# Nanobody mutations at the surface of an Arabidopsis molybdopterin synthase subunit

The binder, a nanobody, covers a patch of strands, adjoining loops and part of a helix on the Arabidopsis molybdopterin synthase sulfur carrier subunit. All structures and binding outcomes described here are computed rather than measured.

Target sequence: MDKEVTKIESDDTSSVEIKVLLFARARELTGVPDLTLKMPSGSTTQKCLDELVLKFPSLEEVRSCVVLALNEEYTTDSAIVQHRDELAIIPPISGG

Starting binder: QVQLVESGGGLAKPGGSLRLSCVATGTFDNITRMGWYRQAPGKDRELVAEILSDGSTYYADSVKGRFTISRDDAKNAVYLQMSDLKSEDTAVYYCNIEDSPSYNVIINPEDYWGQGTRVTVSS

Backbone model:
């Protein structure tokens, strides 16, 4: 069994930082309107959401119904995030 | 009390080189990001380069291949090696440091800015 070869981290693209904007119920569940998330280069929007749920387990409540926007444009769960992208987590408006 | 002191600016000829330094003093949790911004007369401040705590680097398209950012965590210092300088690089250069209790999920970090160091590129 070969061990996965890891390149030295001095490469200029090994990780990215993105701004996460949390709206509505997502803001309530996390207690913050935004945060910065550090992710491996090449991460998808879905991986970003998975990492957020790992850090904020309460987000499980809305993960299956949120709409994602990347840089103010609606996106899918498979878009690749780039350094300094803004990822919006937009759950539906909850009824009374 | 945090203070950031830039140095290394000055006058250069086109094609020349300069090395900017910024040393941060004070008490920090984790310096999660260090960077250089610049502001030319009549323009908005723009990001030039930044380096993350894991050594990942990012550059503005206008400086890729000509500038190199590096950091020295023992000194809380960030450097910008500027090569193949052009008149468009003329600006005041500011260092910026982000400090946070966490590296991976960063909430309400502290941002610190230096006073700026002038770089002038002219024949």
């Amino acid at each position: 069994m070969d061990k996965e070869v890891t390149k030295i981290e001095s490469d200029d693209t090994s990780s990215v930082e993105i701004k996460v904007l949390l709206f509505a119920r997502a803001r309530e569940l996390t207690g913050v309107p935004d945060l910065t998330l550090k992710m491996p280069s090449g991460s998808t929007t879905q991986k970003c959401l998975d990492e957020l749920v790992l850090k904020f387990p309460s987000l499980e409540e809305v993960r299956s119904c949120v709409v994602l926007a990347l840089n103010e444009e609606y996106t899918t769960d498979s878009a690749i995030v780039q350094h300094r992208d803004e990822l919006a987590i937009i759950p539906p408006i909850s009824g009374g | 009390q945090v203070q950031l002191v830039e140095s290394g600016g000055g006058l250069a000829k086109p094609g020349g080189s300069l090395r900017l330094s910024c040393v941060a003093t004070g008490t920090f949790d984790n310096i999660t990001r260090m960077g250089w911004y610049r502001q030319a007369p009549g323009k908005d401040r723009e990001l030039v380069a930044e380096i993350l705590s894991d050594g990942s680097t990012y550059y503005a398209d206008s400086v890729k291949g000509r500038f190199t950012i590096s950091r020295d965590d023992a000194k809380n210092a960030v450097y910008l090696q500027m090569s193949d300088l052009k008149s468009e690089d003329t600006a005041v250069y500011y260092c910026n440091i982000e400090d946070s209790p966490s590296y991976n999920v960063i909430i309400n970090p502290e941002d610190y800015w230096g006073q700026g160091t002038r770089v002038t590129v002219s024949s």

Numbering is sequential along each chain and follows no antibody scheme. Initially, the binder's CDR2 loop lies along target Ser15 to Glu17 and His83, while its CDR3 loop pairs backbone to backbone with target Thr36 and Lys38. Binder Arg33 and Glu50 form salt bridges with target Glu17 and Arg84, respectively. Each step mutates the running best, which begins as this design.

## 1. p.Glu50Asp + p.Thr57Ile

The p.Glu50Asp + p.Thr57Ile variant is predicted to lose much affinity. In CDR2, Asp50 keeps the hydrogen bond to target His83 but lacks the salt bridge to target Arg84, possibly because it is shorter than glutamate. Position 57 has no stable contact either way. The contacts of binder Leu52 with target His83 and binder Ser53 with target Lys38 also disappear. The starting design remains the running best.

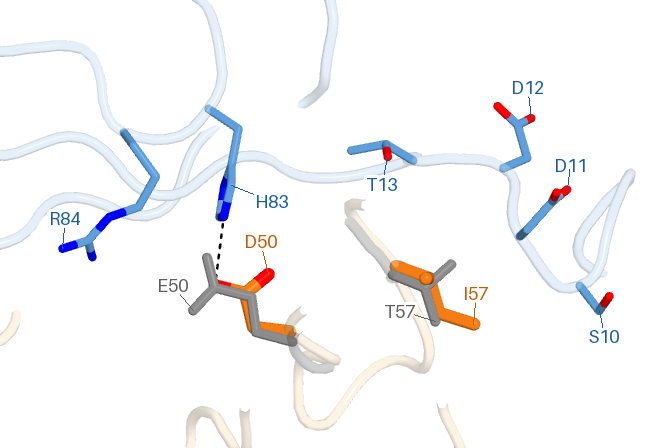
Mutations p.Glu50Asp + p.Thr57Ile with target Thr13, His83 and Arg84; close-ups show old side chains in gray, new ones in orange and target residues in blue. Only one of the repeated predictions is pictured each time, with dashes for its possible hydrogen bonds; some don't hold up in repeat predictions, and the text doesn't count them.

## 2. p.Thr32Val + p.Tyr58Phe

With p.Thr32Val + p.Tyr58Phe, predicted binding is tighter. Losing its hydroxyl costs CDR2 position 58 a hydrogen bond to the target Ser15 backbone, but the ring now lies against target Ser10, Thr13 and Val16 as well as His83. Binder Asp54 and Ser56 gain hydrogen bonds to target Ser14, while binder Leu52 leaves target His83. CDR1 position 32 only grazes target Glu17 throughout, so a better-seated ring is the likelier, though unproven, cause. Both mutations are carried forward.

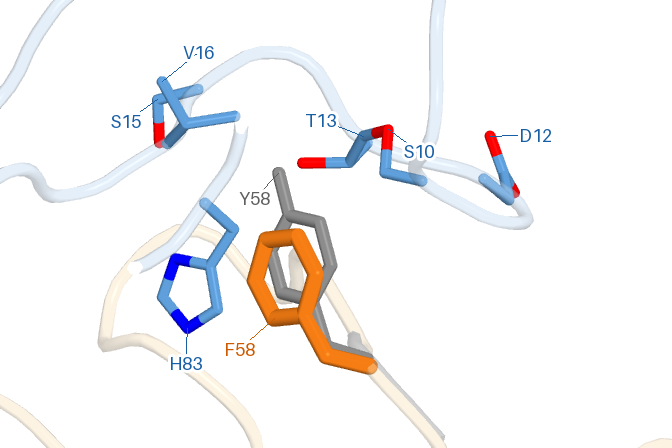
Mutation p.Tyr58Phe with target Ser10, Thr13, Ser15, Val16 and His83.

## 3. p.Glu50Leu + p.Ser56Arg + p.Phe58Tyr

The next change is p.Glu50Leu + p.Ser56Arg + p.Phe58Tyr, and the computed outcome is a steep decline in binding. The variant cannot be placed reliably on the target, so its contacts are unknown. Leucine cannot reproduce the bonds from Glu50 to target His83 and Arg84, and arginine may be too large where Ser56 nestles against target Thr13 to Ser15. All three mutations are discarded.

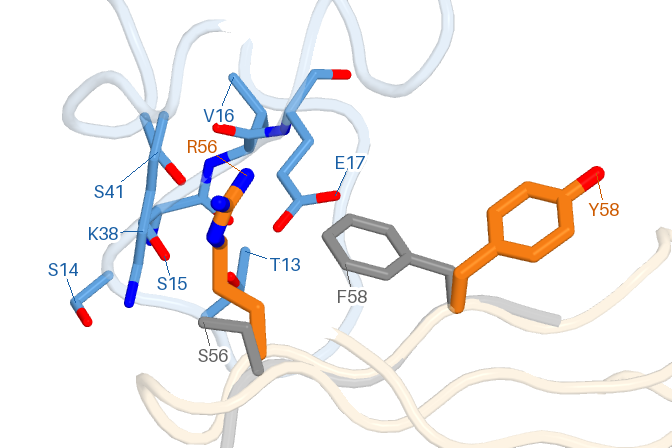
Mutations p.Phe58Tyr + p.Ser56Arg with target Thr13 to Glu17, the variant superposed on the earlier design's pose.

## 4. p.Ser53Lys + p.Gly55Arg + p.Thr57Ile

Introducing p.Ser53Lys + p.Gly55Arg + p.Thr57Ile into CDR2 gives a weaker predicted binder. None of the new side chains holds a contact, whereas Ser53 lightly brushed target Lys38 and Thr57 the target loop around Asp12. These small losses explain little. Lys53 may be repelled by target Lys38, and replacing Gly55 may strain the binder's turn. The running best is unchanged.

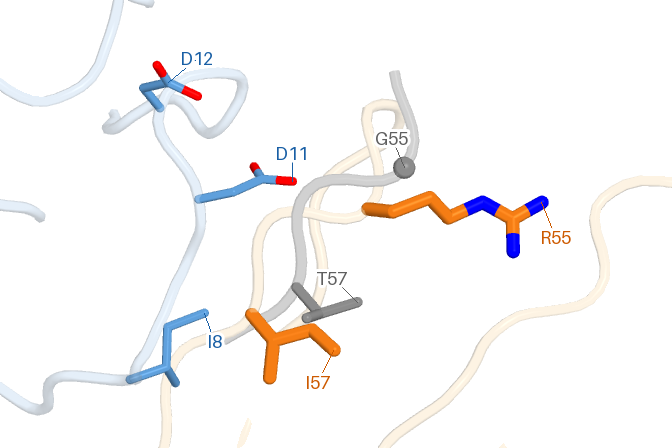
Mutations p.Thr57Ile + p.Gly55Arg with target Ile8, Asp11 and Asp12.

## 5. p.Ser53Asp + p.Asp54Arg

In the model, the p.Ser53Asp + p.Asp54Arg mutant looks like a setback. Asp53 gains a salt bridge to target Lys38, but Arg54 gives up the one made by Asp54, along with hydrogen bonds to target Ser14 and Ser15. The binder shifts, separating its Tyr37 from target Arg84 and loosening its Ser56. Reversing the charge at 54 probably outweighs the new bridge, and the pair is dropped.

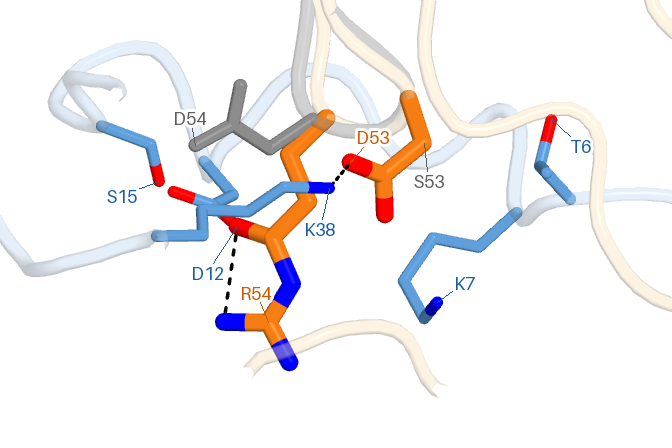
Mutations p.Asp54Arg + p.Ser53Asp with target Asp12, Ser15 and Lys38, the old binder superposed on the new pose.

## 6. p.Ser53Asp + p.Ser102Asp + p.Asn104Tyr

The prediction is that p.Ser53Asp + p.Ser102Asp + p.Asn104Tyr strengthens binding. Asp53 again bridges to target Lys38, now with Asp54 retained. In CDR3, Tyr104 preserves the backbone hydrogen bond to that lysine and adds side-chain packing, while position 102 remains without a lasting contact. Lysine has a charged tip and a nonpolar stem, so an acid and a ring plausibly suit it together. This variant becomes the running best.

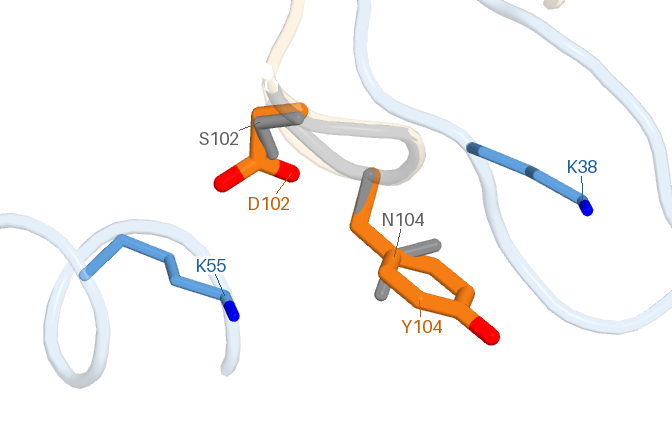
Mutations p.Asn104Tyr + p.Ser102Asp with target Lys38 and Lys55.

## 7. p.Arg33Gln + p.Ser56Tyr

The p.Arg33Gln + p.Ser56Tyr variant is expected to bind far more weakly. Neutral Gln33 in CDR1 removes a like charge near target Arg84 but forfeits the salt bridge to target Glu17. Tyr56 trades a hydrogen bond to the target Ser15 backbone for packing against target Val16 and His83. The lost polar bonds appear to matter more than either gain, and neither mutation is kept.

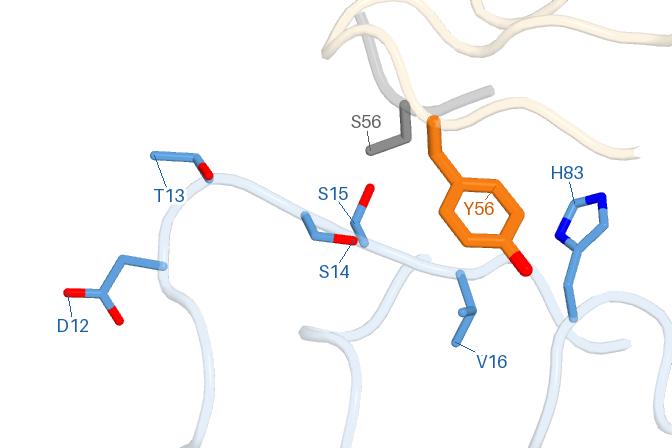
Mutation p.Ser56Tyr with target Ser14, Ser15, Val16 and His83.

## 8. p.Asp53Ser + p.Phe58Tyr + p.Tyr104Asn

For p.Asp53Ser + p.Phe58Tyr + p.Tyr104Asn, modelled binding is looser. Each mutation restores a starting residue. At target Lys38, Ser53 offers a hydrogen bond in place of a salt bridge, and Asn104 keeps only the backbone bond. Tyr58 regains the target Ser15 backbone but leaves target Val16, and the pose moves. This supports the three replaced residues as a group, and they stay.

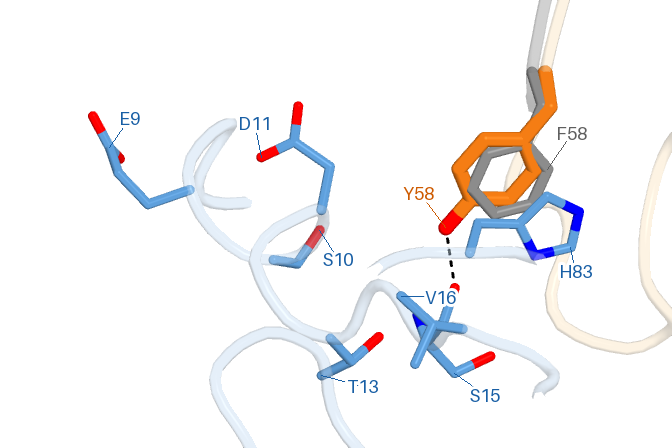
Mutation p.Phe58Tyr with target Thr13, Ser15, Val16 and His83.

## 9. p.Phe58Tyr + p.Glu98Tyr

The binder receives p.Phe58Tyr + p.Glu98Tyr, and the predicted result is a large decline. Tyr58 again exchanges target Val16 for the Ser15 backbone. In CDR3, Tyr98 removes an acid near target Glu17 but only skims that residue and target Thr36. The binder shifts and picks up some packing, including its Ile107 against target Phe56. The contacts do not explain so large a loss, although the bulk of Tyr98 may contribute. The variant is set aside.

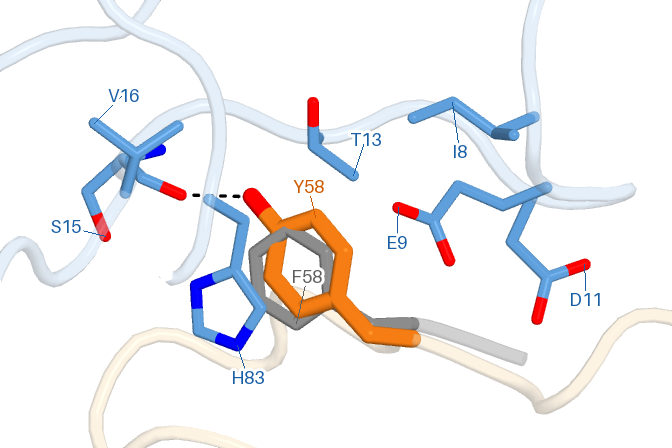
Mutation p.Phe58Tyr with target Ile8, Thr13, Ser15, Val16 and His83.

## 10. p.Thr57Lys + p.Phe58Tyr + p.Tyr104Thr

Substituting p.Thr57Lys + p.Phe58Tyr + p.Tyr104Thr leaves a weaker binder in the model. Lys57 forms no salt bridge with target Asp11 or Asp12, which Thr57 grazed. Tyr58 reaches target Ile8, Thr13 and the Ser15 backbone but again loses Val16. Thr104 keeps its backbone bond, yet its side chain meets target Glu51 instead of Lys38. The new contacts seem a poor exchange, and the running best stands.

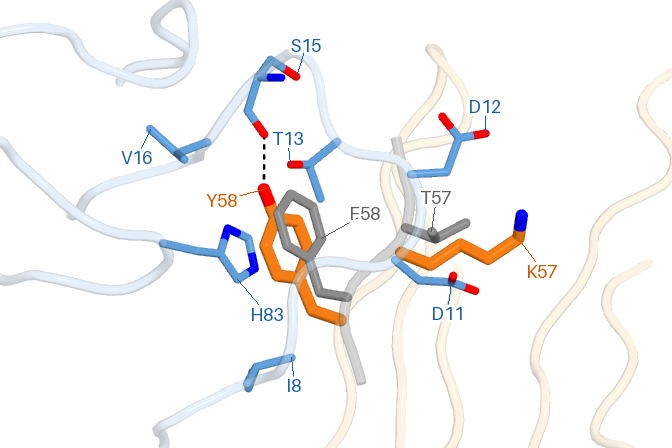
Mutations p.Phe58Tyr + p.Thr57Lys with target Ile8, Asp11, Asp12, Ser15 and Val16.

## 11. p.Asp54Ser + p.Phe58Tyr

By prediction, the p.Asp54Ser + p.Phe58Tyr mutant is much worse. Ser54 still hydrogen-bonds to target Ser15 but, being neutral, cannot form a salt bridge with target Lys38. Tyr58 once more lacks contact with target Val16, and the pose shifts. Together with step 5, this suggests that the negative charge at 54 matters, though neither step isolates it. Both mutations are rejected.

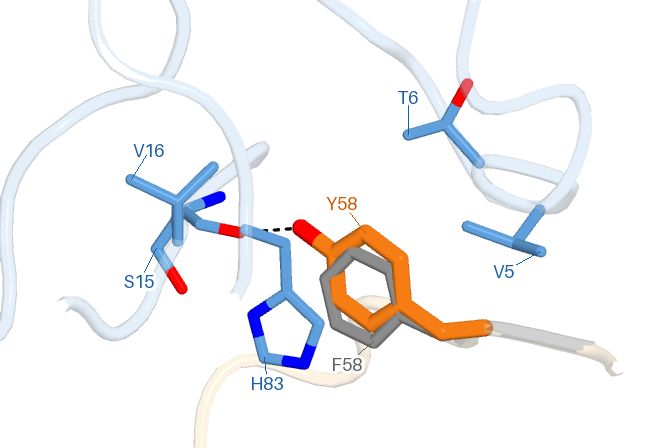
Mutation p.Phe58Tyr with target Ser15, Val16 and His83, the old binder superposed on the new pose.

## 12. p.Glu50Asp + p.Tyr104Leu

The calculation suggests that p.Glu50Asp + p.Tyr104Leu greatly weakens binding. Asp50 this time keeps its bonds to both target His83 and Arg84, and Leu104 retains backbone and side-chain contact with target Lys38. The contacts therefore do not account for the result. A shorter acid may make these bonds with poorer geometry, or leucine may cover the lysine less well than a ring. Glu50 and Tyr104 are retained.

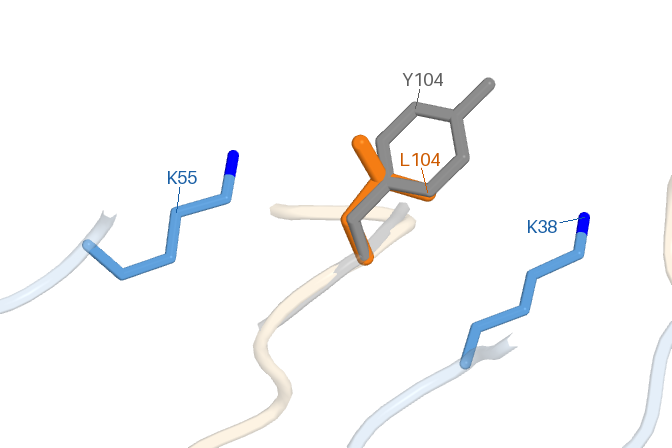
Mutation p.Tyr104Leu with target Lys38 and Lys55.

## 13. p.Asp53Ser + p.Ile107Met + p.Asp111Ala

The p.Asp53Ser + p.Ile107Met + p.Asp111Ala variant is predicted to suffer a large loss of affinity. Ser53 reduces the salt bridge with target Lys38 to a hydrogen bond. In CDR3, the longer Met107 extends beyond target Leu35 to Val32 and Phe56, while position 111 has no persistent contact before or after. The binder shifts, and the wider hydrophobic contact apparently fails to compensate. Nothing is carried forward.

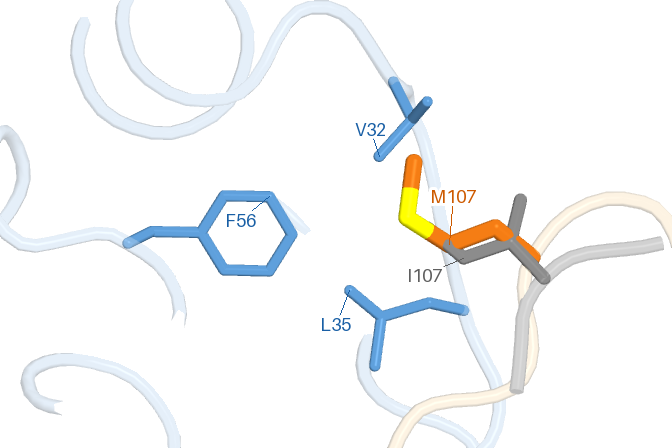
Mutation p.Ile107Met with target Val32, Leu35 and Phe56.

## 14. p.Asp53Tyr + p.Phe58Trp + p.Asn96Thr

With p.Asp53Tyr + p.Phe58Trp + p.Asn96Thr, computed binding is far looser. Tyr53 merely brushes target Lys38, so that salt bridge is gone. Trp58 rests against target His83 but not Val16, perhaps because its larger ring fits poorly. CDR3 position 96 does not engage the target in either form. The running best is kept.

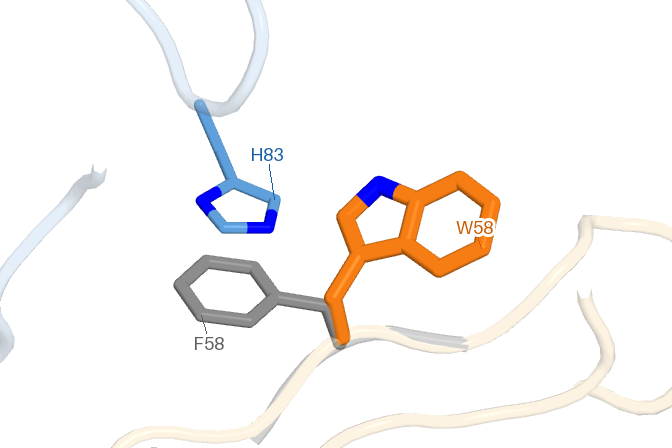
Mutation p.Phe58Trp with target His83, the old binder superposed on the new pose.

## 15. p.Glu98Val + p.Tyr103Pro

CDR3 is changed by p.Glu98Val + p.Tyr103Pro, and predicted binding improves. Val98 makes no stable contact but removes the negative charge near target Glu17, without the bulk of the tyrosine in step 9. Pro103, like Tyr103, only grazes target Lys38 and may stiffen the loop just before its backbone pairing. Binder Ser56 also gains a hydrogen bond to target Ser14. Either mutation could be responsible, and both enter the running best.

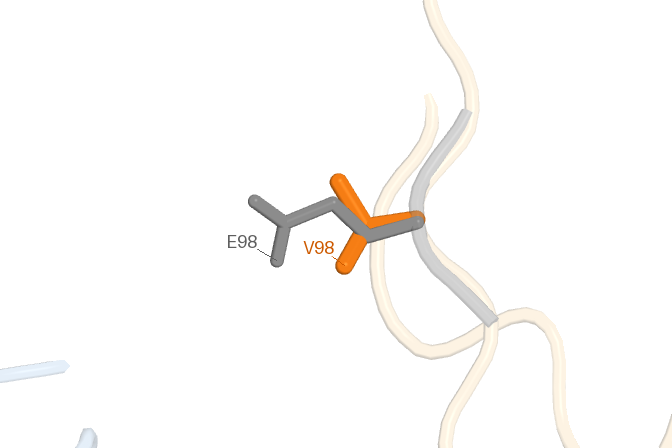
Mutation p.Glu98Val, the old binder superposed on the new pose, with no target residue near enough to draw.

## 16. p.Phe58Leu + p.Tyr104His + p.Ile107Val

Introducing p.Phe58Leu + p.Tyr104His + p.Ile107Val yields a much weaker predicted binder. No dependable pose emerges, so the new contacts cannot be read. Each mutation shrinks a packing side chain: Phe58 against target Thr13, Val16 and His83, Tyr104 against target Lys38, and Ile107 against target Leu35. Their combined loss of surface is a plausible cause, and the variant is discarded.

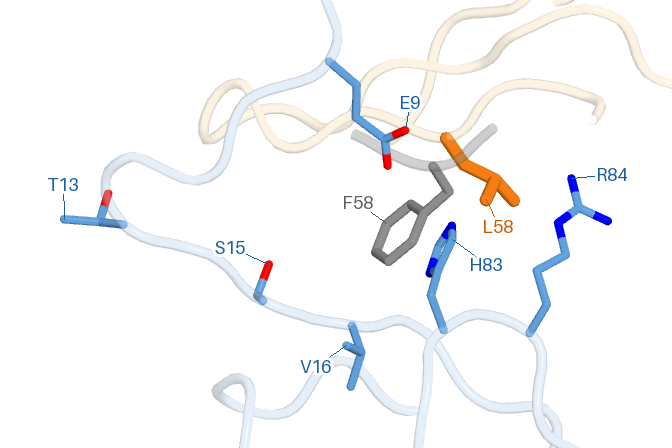
Mutation p.Phe58Leu with target Thr13, Ser15, Val16 and His83.

## Final design

The overall best comes from step 15 and carries p.Thr32Val + p.Ser53Asp + p.Tyr58Phe + p.Glu98Val + p.Ser102Asp + p.Tyr103Pro + p.Asn104Tyr. Its interface is modelled with confidence, and its predicted binding far exceeds that of the starting design.

Final binder: QVQLVESGGGLAKPGGSLRLSCVATGTFDNIVRMGWYRQAPGKDRELVAEILDDGSTFYADSVKGRFTISRDDAKNAVYLQMSDLKSEDTAVYYCNIVDSPDPYVIINPEDYWGQGTRVTVSS

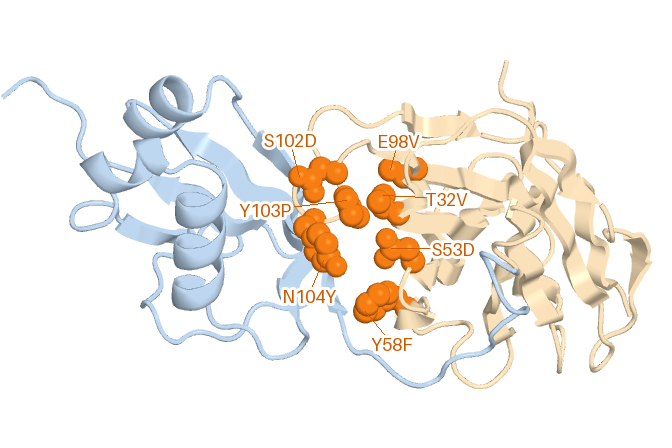
The whole final complex, with the target in pale blue, the binder in pale orange and side chains that differ from the start as orange spheres.

## What the target wants from a binder

The predictions favor matched charges: binder Arg33 against target Glu17, binder Glu50 against target His83 and Arg84, and aspartates at binder positions 53 and 54 near target Lys38 and Ser14 to Ser15. Framework Tyr37 and Leu47 also support target Arg84. In CDR2, a small polar Ser56 suits the target backbone, and Phe58 suits the surface formed by target Thr13, Val16 and His83.

In CDR3, they favor backbone pairing from Tyr104 and Ile106 to target Lys38 and Thr36, with the tyrosine ring against the lysine and hydrophobic Val105 and Ile107 over target Leu35. The best design also has a small neutral residue at 98 and proline at 103.

They disfavor added positive charge at binder positions 53 to 57, shortening or neutralizing Glu50, losing Arg33, bulk at 56 and replacing the rings at 58 and 104. Because every step combines mutations, each preference is an inference from grouped changes.